A leucine on one strand of the target lies in the middle of this binding site, with hydrophobic strand and helix residues on one side and a loop offering backbone hydrogen bonds on the other. The target is a DUF2922 domain-containing protein from Eubacteriales, and the binder is a nanobody.

Target sequence: MMKRLQMKFKCEDGKAYNMSLQNPKDGILAKDVKDAFNTILEKKLIVNKDGSEVNALEGAKIITTTTEVLF

Starting nanobody: QVQLVETGGGLVQTGGSLRLSCKASGRTFDAFAIGWFRQAPGKERDFVAKIFVPFGSTTYADSVKGRFTISRDNASNMVYLLMNNLKPEDTAVYYCAAGTLRNYDSYDAEDYDYWGQGTQVTVSS

Numbering is sequential along each chain, with no antibody scheme, so that leucine is Leu21. All structures and effects on binding here come from computation, and none from experiment. Each step changes the parent, the best binder so far, and is judged against it.

## Step 1: Positions 52 and 55

F52Y and F55G both fall in CDR2. Phe52 rests on the target's Met19 and Leu21. Phe55 occupies a target pocket of Leu5, Met7, Leu21, Ile28, Val33 and Ala36, and forms a backbone hydrogen bond with Lys25. The variant is inferior by the score and is dropped. The model cannot place it reliably, but glycine would presumably leave the pocket empty.

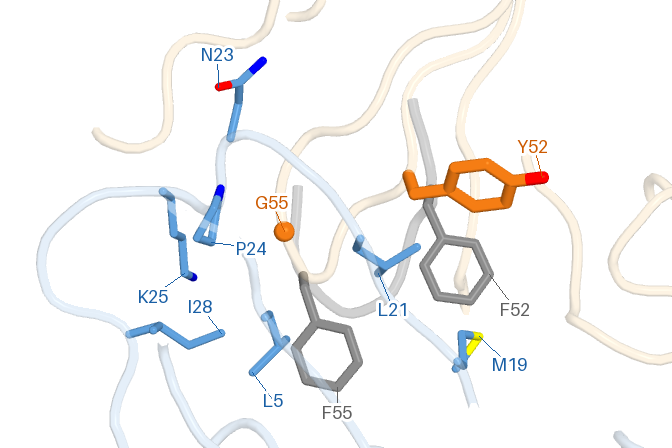
F55G and F52Y, old side chains gray and new orange, with target residues including Leu5, Met19 and Leu21 in blue. Only one of the repeated predictions is pictured each time, with dashes for its possible hydrogen bonds; only those that persist from model to model count as bonds in the text.

## Step 2: Positions 57 and 101

S57P replaces a serine that touches target Leu21 and hydrogen-bonds to the Gln22 backbone. L101I, in CDR3, alters a leucine lying against target Leu45 and Ile46. The pair is predicted to weaken binding, so the parent stays. No dependable structure emerges; the missing hydroxyl or isoleucine's different branching could be responsible.

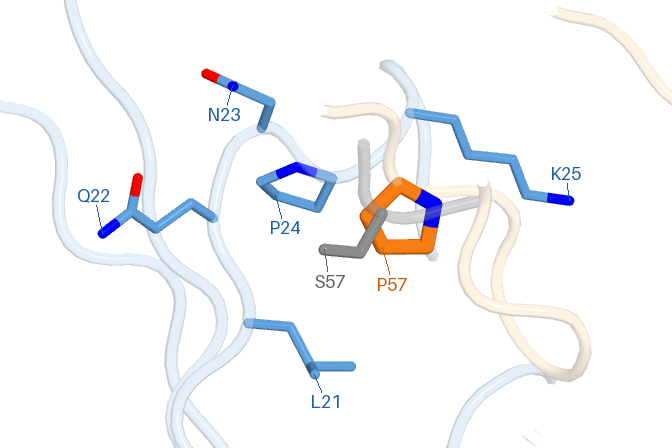
S57P beside the target's Leu21, Gln22 and Asn23.

## Step 3: Position 101

L101W alone replaces the leucine that meets target Leu45 and Ile46. It is predicted to strengthen binding and becomes the parent. Tryptophan keeps Leu45 and trades Ile46 for the target's Met19, Ala36 and Ile40. Its broad ring probably spans a hydrophobic surface that leucine only partly covers.

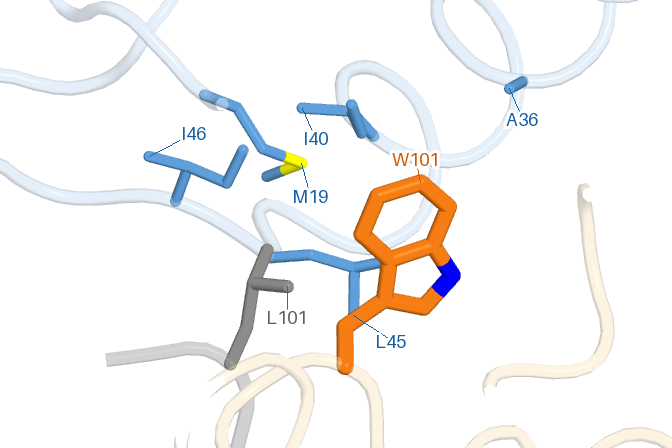
L101W among the target's Met19, Ala36, Ile40, Leu45 and Ile46.

## Step 4: Positions 30 and 55

D30E lengthens a CDR1 residue with no stable target contact, while F55G removes the ring from the pocket. By the model, this design is far less likely to bind, and it is discarded. Its placement is uncertain, but the emptied pocket seems the likelier cause.

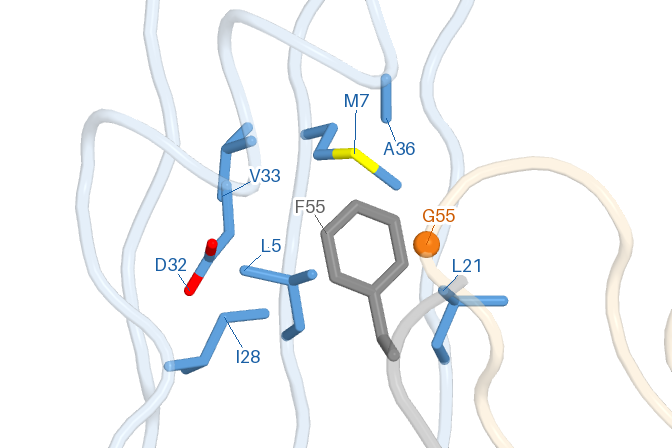
F55G with the target's Leu5, Met7, Leu21 and Val33.

## Step 5: Positions 55 and 104

F55Y adds a hydroxyl to the pocket ring, and Y104I replaces a tyrosine lying on target Met19 and Leu21. Together they are predicted to destabilize the complex greatly, and neither is kept. Burying a hydroxyl among nonpolar groups may be costly, though no trustworthy structure confirms this.

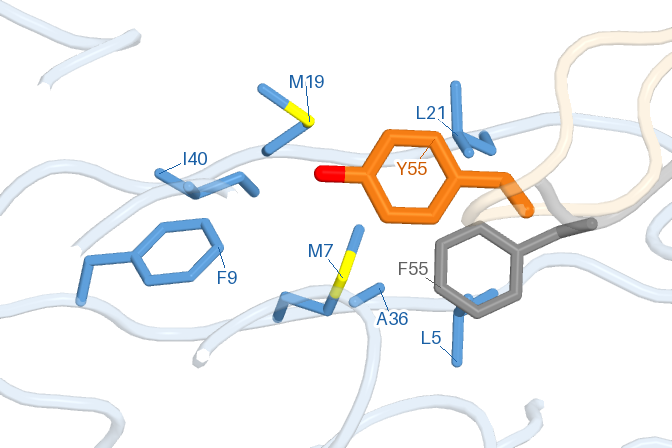
F55Y near the target's Leu5, Met7, Phe9 and Leu21.

## Step 6: Positions 52, 55, 104 and 107

F52Y, F55L, Y104V and Y107F arrive together. The binder's Phe52, Phe55 and Tyr104 all meet target Leu21, while its Tyr107 grazes target Gln22. The result is far inferior by the score, and the parent stands. With so many changes and no reliable structure, the cause cannot be assigned.

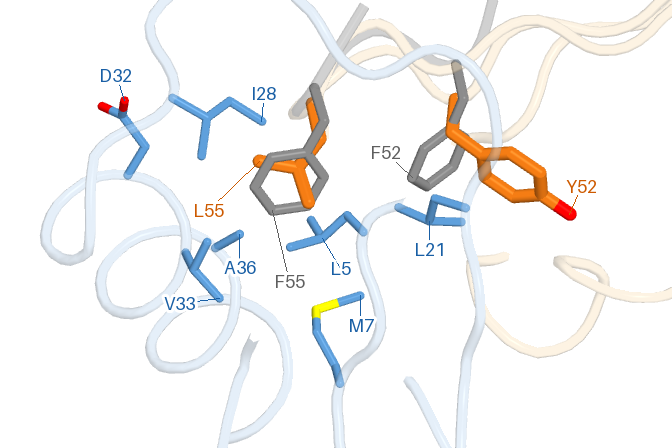
F55L and F52Y with the target's Met7, Leu21 and Ala36.

## Step 7: Positions 58 and 59

T58A changes a threonine whose backbone hydrogen-bonds to target Gln22 and Asn23, and T59I changes one that brushes Gln22. They are predicted to weaken binding and are set aside. Ala58 only skims Gln22, Ile59 makes no lasting contact, and the binder's Phe32 gains target Leu21. The lost hydrogen bonds suggest that side chains here help position the backbone.

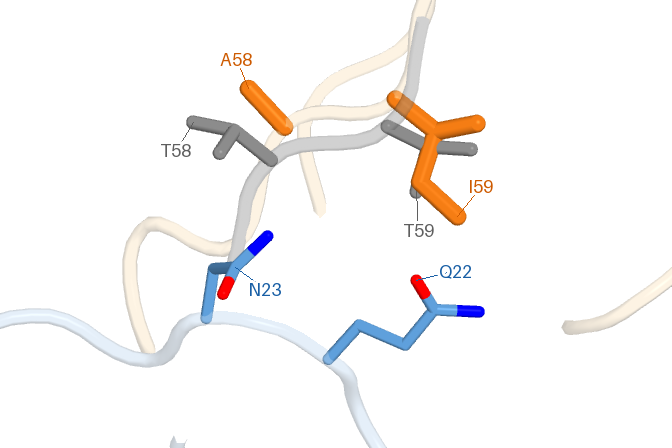
T58A and T59I beside the target's Gln22 and Asn23.

## Step 8: Positions 55 and 58

F55W enlarges the pocket ring, and T58P replaces the threonine bonded to target Gln22 and Asn23. The model rates this design much less likely to bind, leaving the parent in place. It yields no clear binding geometry. Tryptophan may overfill the pocket, and proline has no backbone NH to donate.

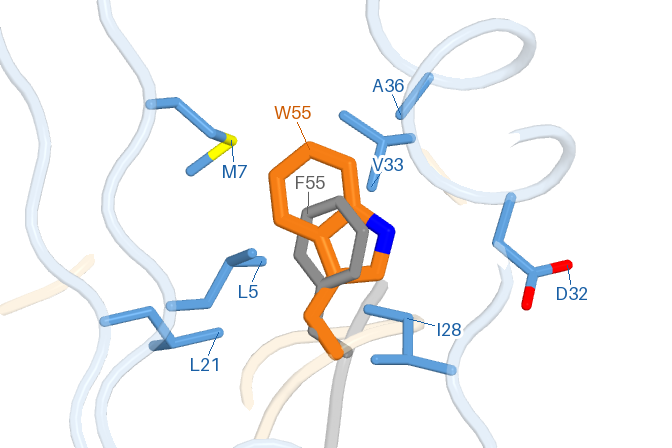
F55W with the target's Leu5, Met7, Ile28 and Ala36.

## Step 9: Positions 30, 55, 101 and 104

The changes are D30P, F55M, W101F and Y104H. Asp30 has no regular partner, Phe55 fills the pocket, Trp101 covers target Ile40 and its neighbours, and Tyr104 meets target Met19 and Leu21. The set is predicted to destabilize the complex severely and is rejected. The structure is unresolved, but disturbing several hydrophobic contacts at once is a plausible cause.

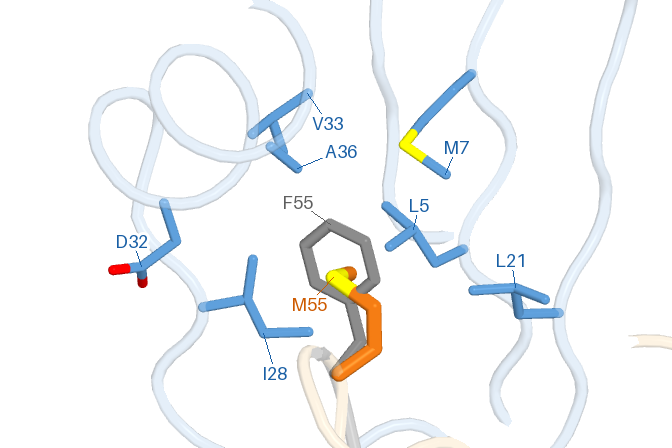
F55M laid onto the parent's pose, near the target's Leu5, Met7 and Leu21.

## Step 10: Positions 34 and 101

I34V trims a residue with no steady target partner, and W101F shrinks the ring on target Met19, Ala36, Ile40 and Leu45. By the score the variant is inferior, so Trp101 stays. Phenylalanine loses target Ala36 and picks up Ile46. It may fill this surface less fully, although I34V could also contribute.

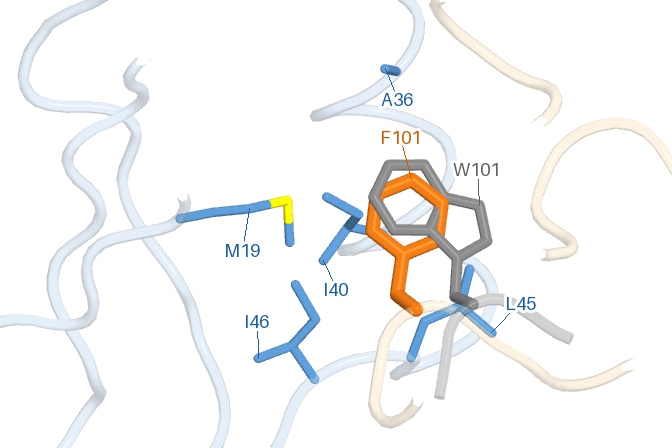
W101F among the target's Met19, Ala36, Ile40, Leu45 and Ile46.

## Step 11: Position 54

P54L replaces a CDR2 proline that makes no persistent target contact. Predicted binding is essentially unchanged, and the parent is retained. Leucine reaches Ala36 on the target helix, apparently too small a gain to matter.

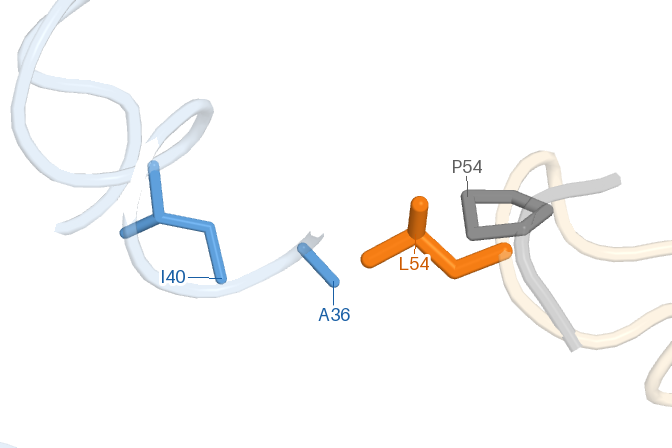
P54L facing the target's Ala36 and Ile40.

## Step 12: Positions 58 and 104

T58Q alters the threonine paired with target Gln22 and Asn23, and Y104I takes the ring off target Met19 and Leu21. This design is less likely to bind, by the model, and is dropped. Without a reliable structure, contacts cannot explain why.

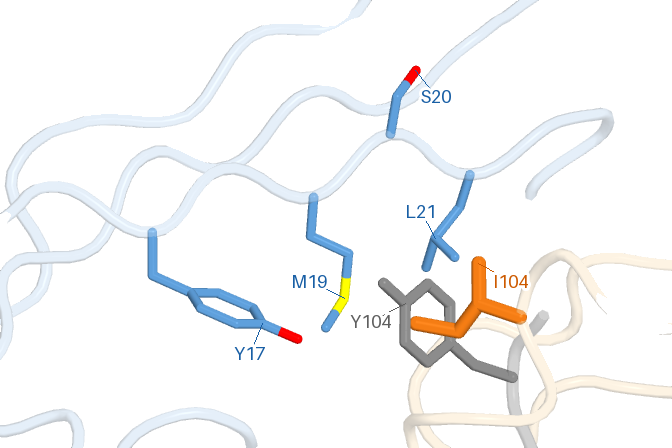
Y104I near the target's Tyr17, Met19 and Leu21.

## Step 13: Positions 57 and 101

S57Q lengthens the serine bonded to target Gln22, while W101M replaces the ring over target Ile40 and Leu45. They are predicted to weaken binding sharply, and the parent remains. The model settles on no arrangement. Glutamine may crowd the target backbone, and flexible methionine may substitute poorly for a flat ring.

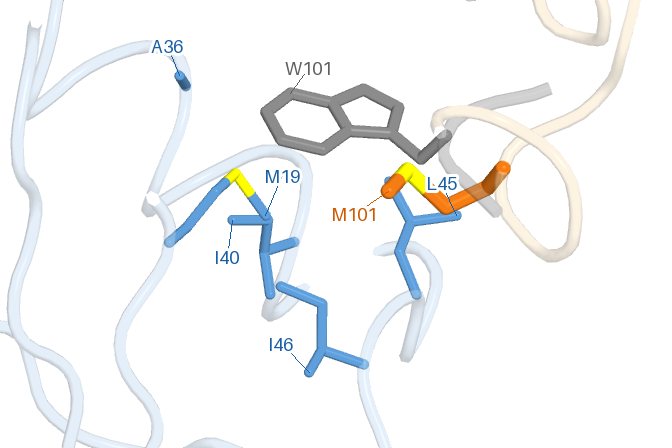
W101M laid onto the parent's pose, near the target's Met19, Ile40 and Leu45.

## Step 14: Positions 52 and 54

F52V shrinks a residue resting on target Leu21, and P54L again replaces the unengaged proline. The pair is superior by the score and forms the new parent.

Val52 still touches Leu21, while Leu54 now meets target Ala36, Thr39 and Ile40. The binder's Asp30 gains a salt bridge to target Lys43, and its Phe32 takes over target Met19 from Trp101. Phe55 exchanges target Ile28 and Asp32 for Ile40. Since P54L alone is neutral, the gain needs F52V, perhaps because a smaller residue lets the loop settle against the helix.

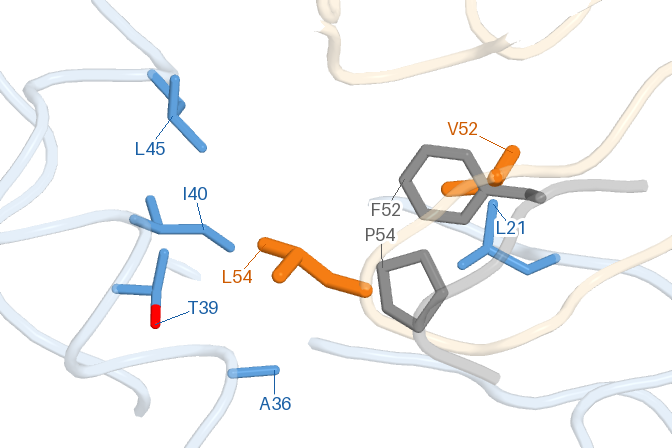
P54L and F52V with the target's Leu21, Ala36, Thr39 and Ile40.

## Step 15: Positions 55 and 104

F55L makes the pocket residue aliphatic, and Y104F removes the hydroxyl from the ring on target Met19 and Leu21. The variant proves far inferior by the score and is discarded. Leu55 keeps the backbone bond and gains target Ile28, but loses Leu5, Val33 and Ile40. Phe104 loses target Leu21, and Trp101 loses a contact with target Tyr17. An underfilled pocket is probably the main cost.

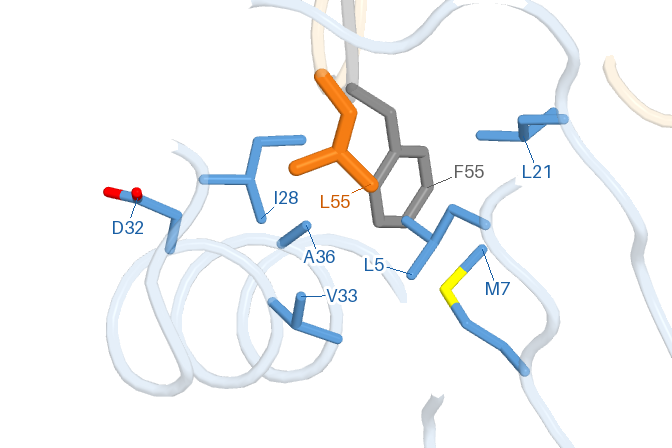
F55L with the target's Leu5, Met7, Ile28 and Val33.

## Step 16: Position 100

T100G removes a CDR3 side chain with no sustained target contact. The score hardly moves, so the parent is kept. Glycine makes no contact either. Trp101 loses target Tyr17 and a hydrogen bond to the Leu45 backbone, which suggests that these are dispensable.

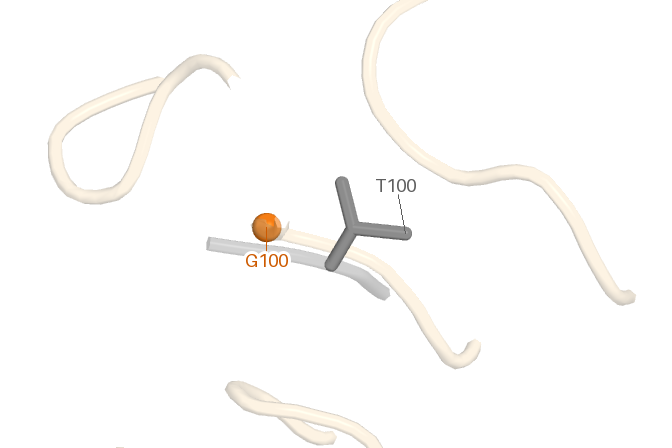
T100G, with no target residue near enough to draw.

## Step 17: Positions 29, 99, 104 and 107

F29L and G99L alter residues without steady target contacts. Y104V replaces the ring on target Met19 and Leu21, and Y107D the one grazing Gln22. The set is predicted to stabilize the complex and is carried forward.

Leu29 now lies against target Thr39 and Lys43, and Val104 just brushes Tyr17; Leu99 and Asp107 have no lasting partners. Trp101 gains target Ile40 while losing Tyr17 and the Leu45 hydrogen bond, and Asp30's salt bridge disappears. Added packing on the helix may outweigh these losses, but no single change can be credited.

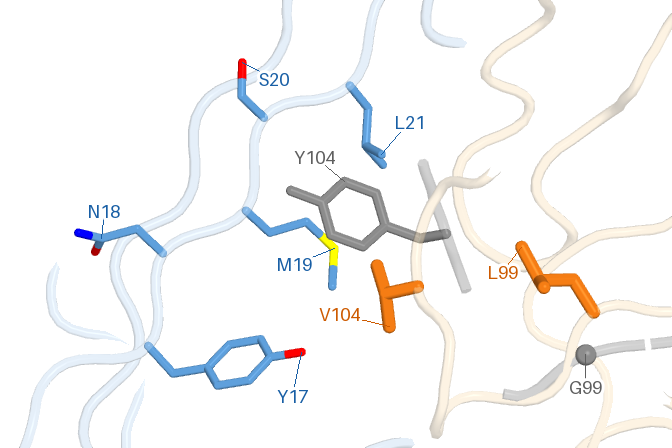
Y104V and G99L near the target's Tyr17, Met19 and Leu21.

## Step 18: Positions 100 and 105

T100G, at a residue still without a target partner, joins D105S, at an aspartate lightly touching target Leu21. By the model this design is more likely to bind, and it becomes the parent. Neither new residue holds a contact, and Leu54 loses target Thr39, so contacts do not explain the gain. As T100G is neutral in an earlier parent, removing a charge near Leu21 may be what helps.

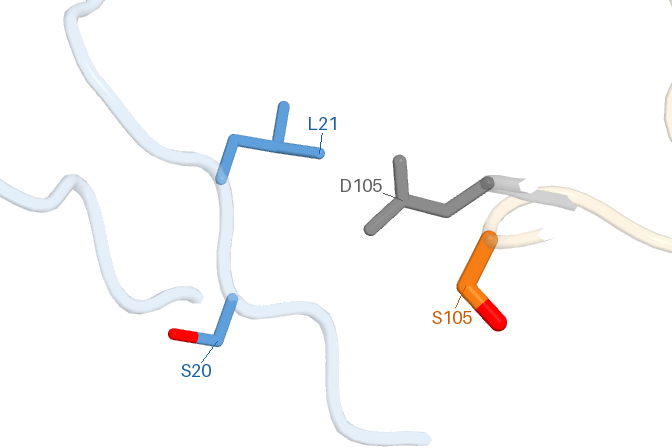
D105S beside the target's Ser20 and Leu21.

## Step 19: Positions 29, 57, 101 and 104

The changes are L29S, S57A, W101F and V104Y. Leu29 lies on target Thr39 and Lys43, Ser57 bonds to target Gln22, Trp101 covers target Ile40, Leu45 and Ile46, and Val104 skims target Tyr17 and Met19. Together they are predicted to weaken binding greatly, and none is kept.

Ser29 hydrogen-bonds to Lys43 in place of packing, and Ala57 loses the Gln22 bond. Phe101 keeps the same partners, while Tyr104 regains target Met19 and Leu21. Elsewhere, Phe32 gains target Leu21 and Phe55 gains target Ile28, but Leu54 loses target Ile40 and Thr58 its backbone pairing with target Asn23. The extra contacts apparently cannot repay the lost hydrogen bonds and helix packing.

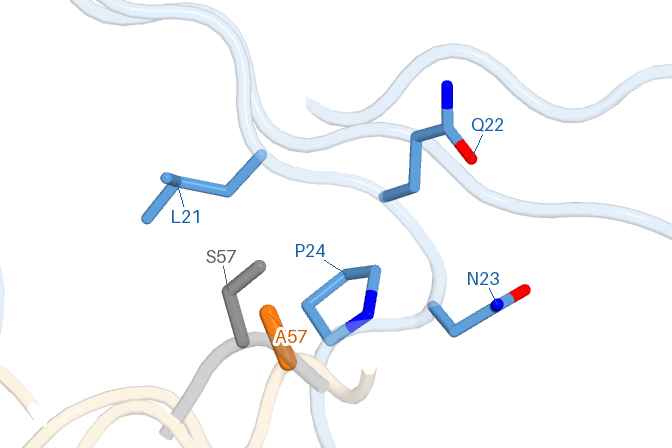
S57A beside the target's Leu21, Gln22 and Asn23.

## What the target wants

The best design comes from step 18 and is far superior to the start by the score. It carries F29L, F52V, P54L, G99L, T100G, L101W, Y104V, D105S and Y107D, and its interface is predicted with confidence.

Final nanobody: QVQLVETGGGLVQTGGSLRLSCKASGRTLDAFAIGWFRQAPGKERDFVAKIVVLFGSTTYADSVKGRFTISRDNASNMVYLLMNNLKPEDTAVYYCAALGWRNVSSDDAEDYDYWGQGTQVTVSS

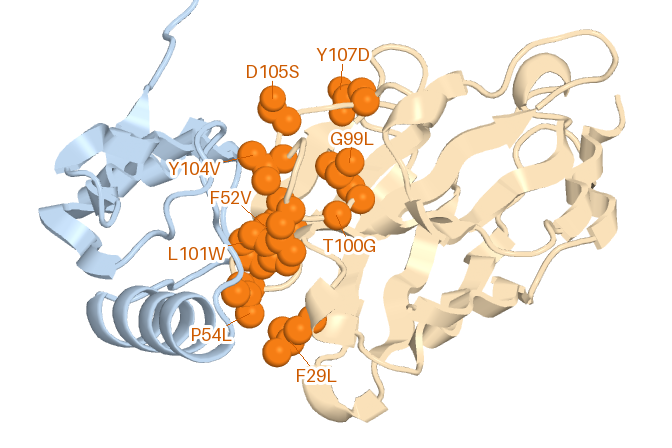
The final complex, target pale blue and binder pale orange, with side chains that differ from the start as orange spheres.

The predictions favor phenylalanine at binder position 55, in the target pocket of Leu5, Met7, Leu21 and Ala36. Every design with a replacement there is inferior by the score, although each carries other changes too. They also favor tryptophan at 101, over target Ile40, Leu45 and Ile46, and keeping Ser57 and Thr58 for hydrogen bonds along target Gln22 and Asn23.

Around these anchors, the model prefers moderate hydrophobic side chains: leucines at 29 and 54 against the target helix and valine at 52 on target Leu21, with the binder's Phe32 covering target Met19. A ring at 104 and the Asp30 salt bridge appear optional. The predictions argue against resizing or adding polarity to residue 55, shrinking residue 101, or disturbing the backbone fit at 57 and 58.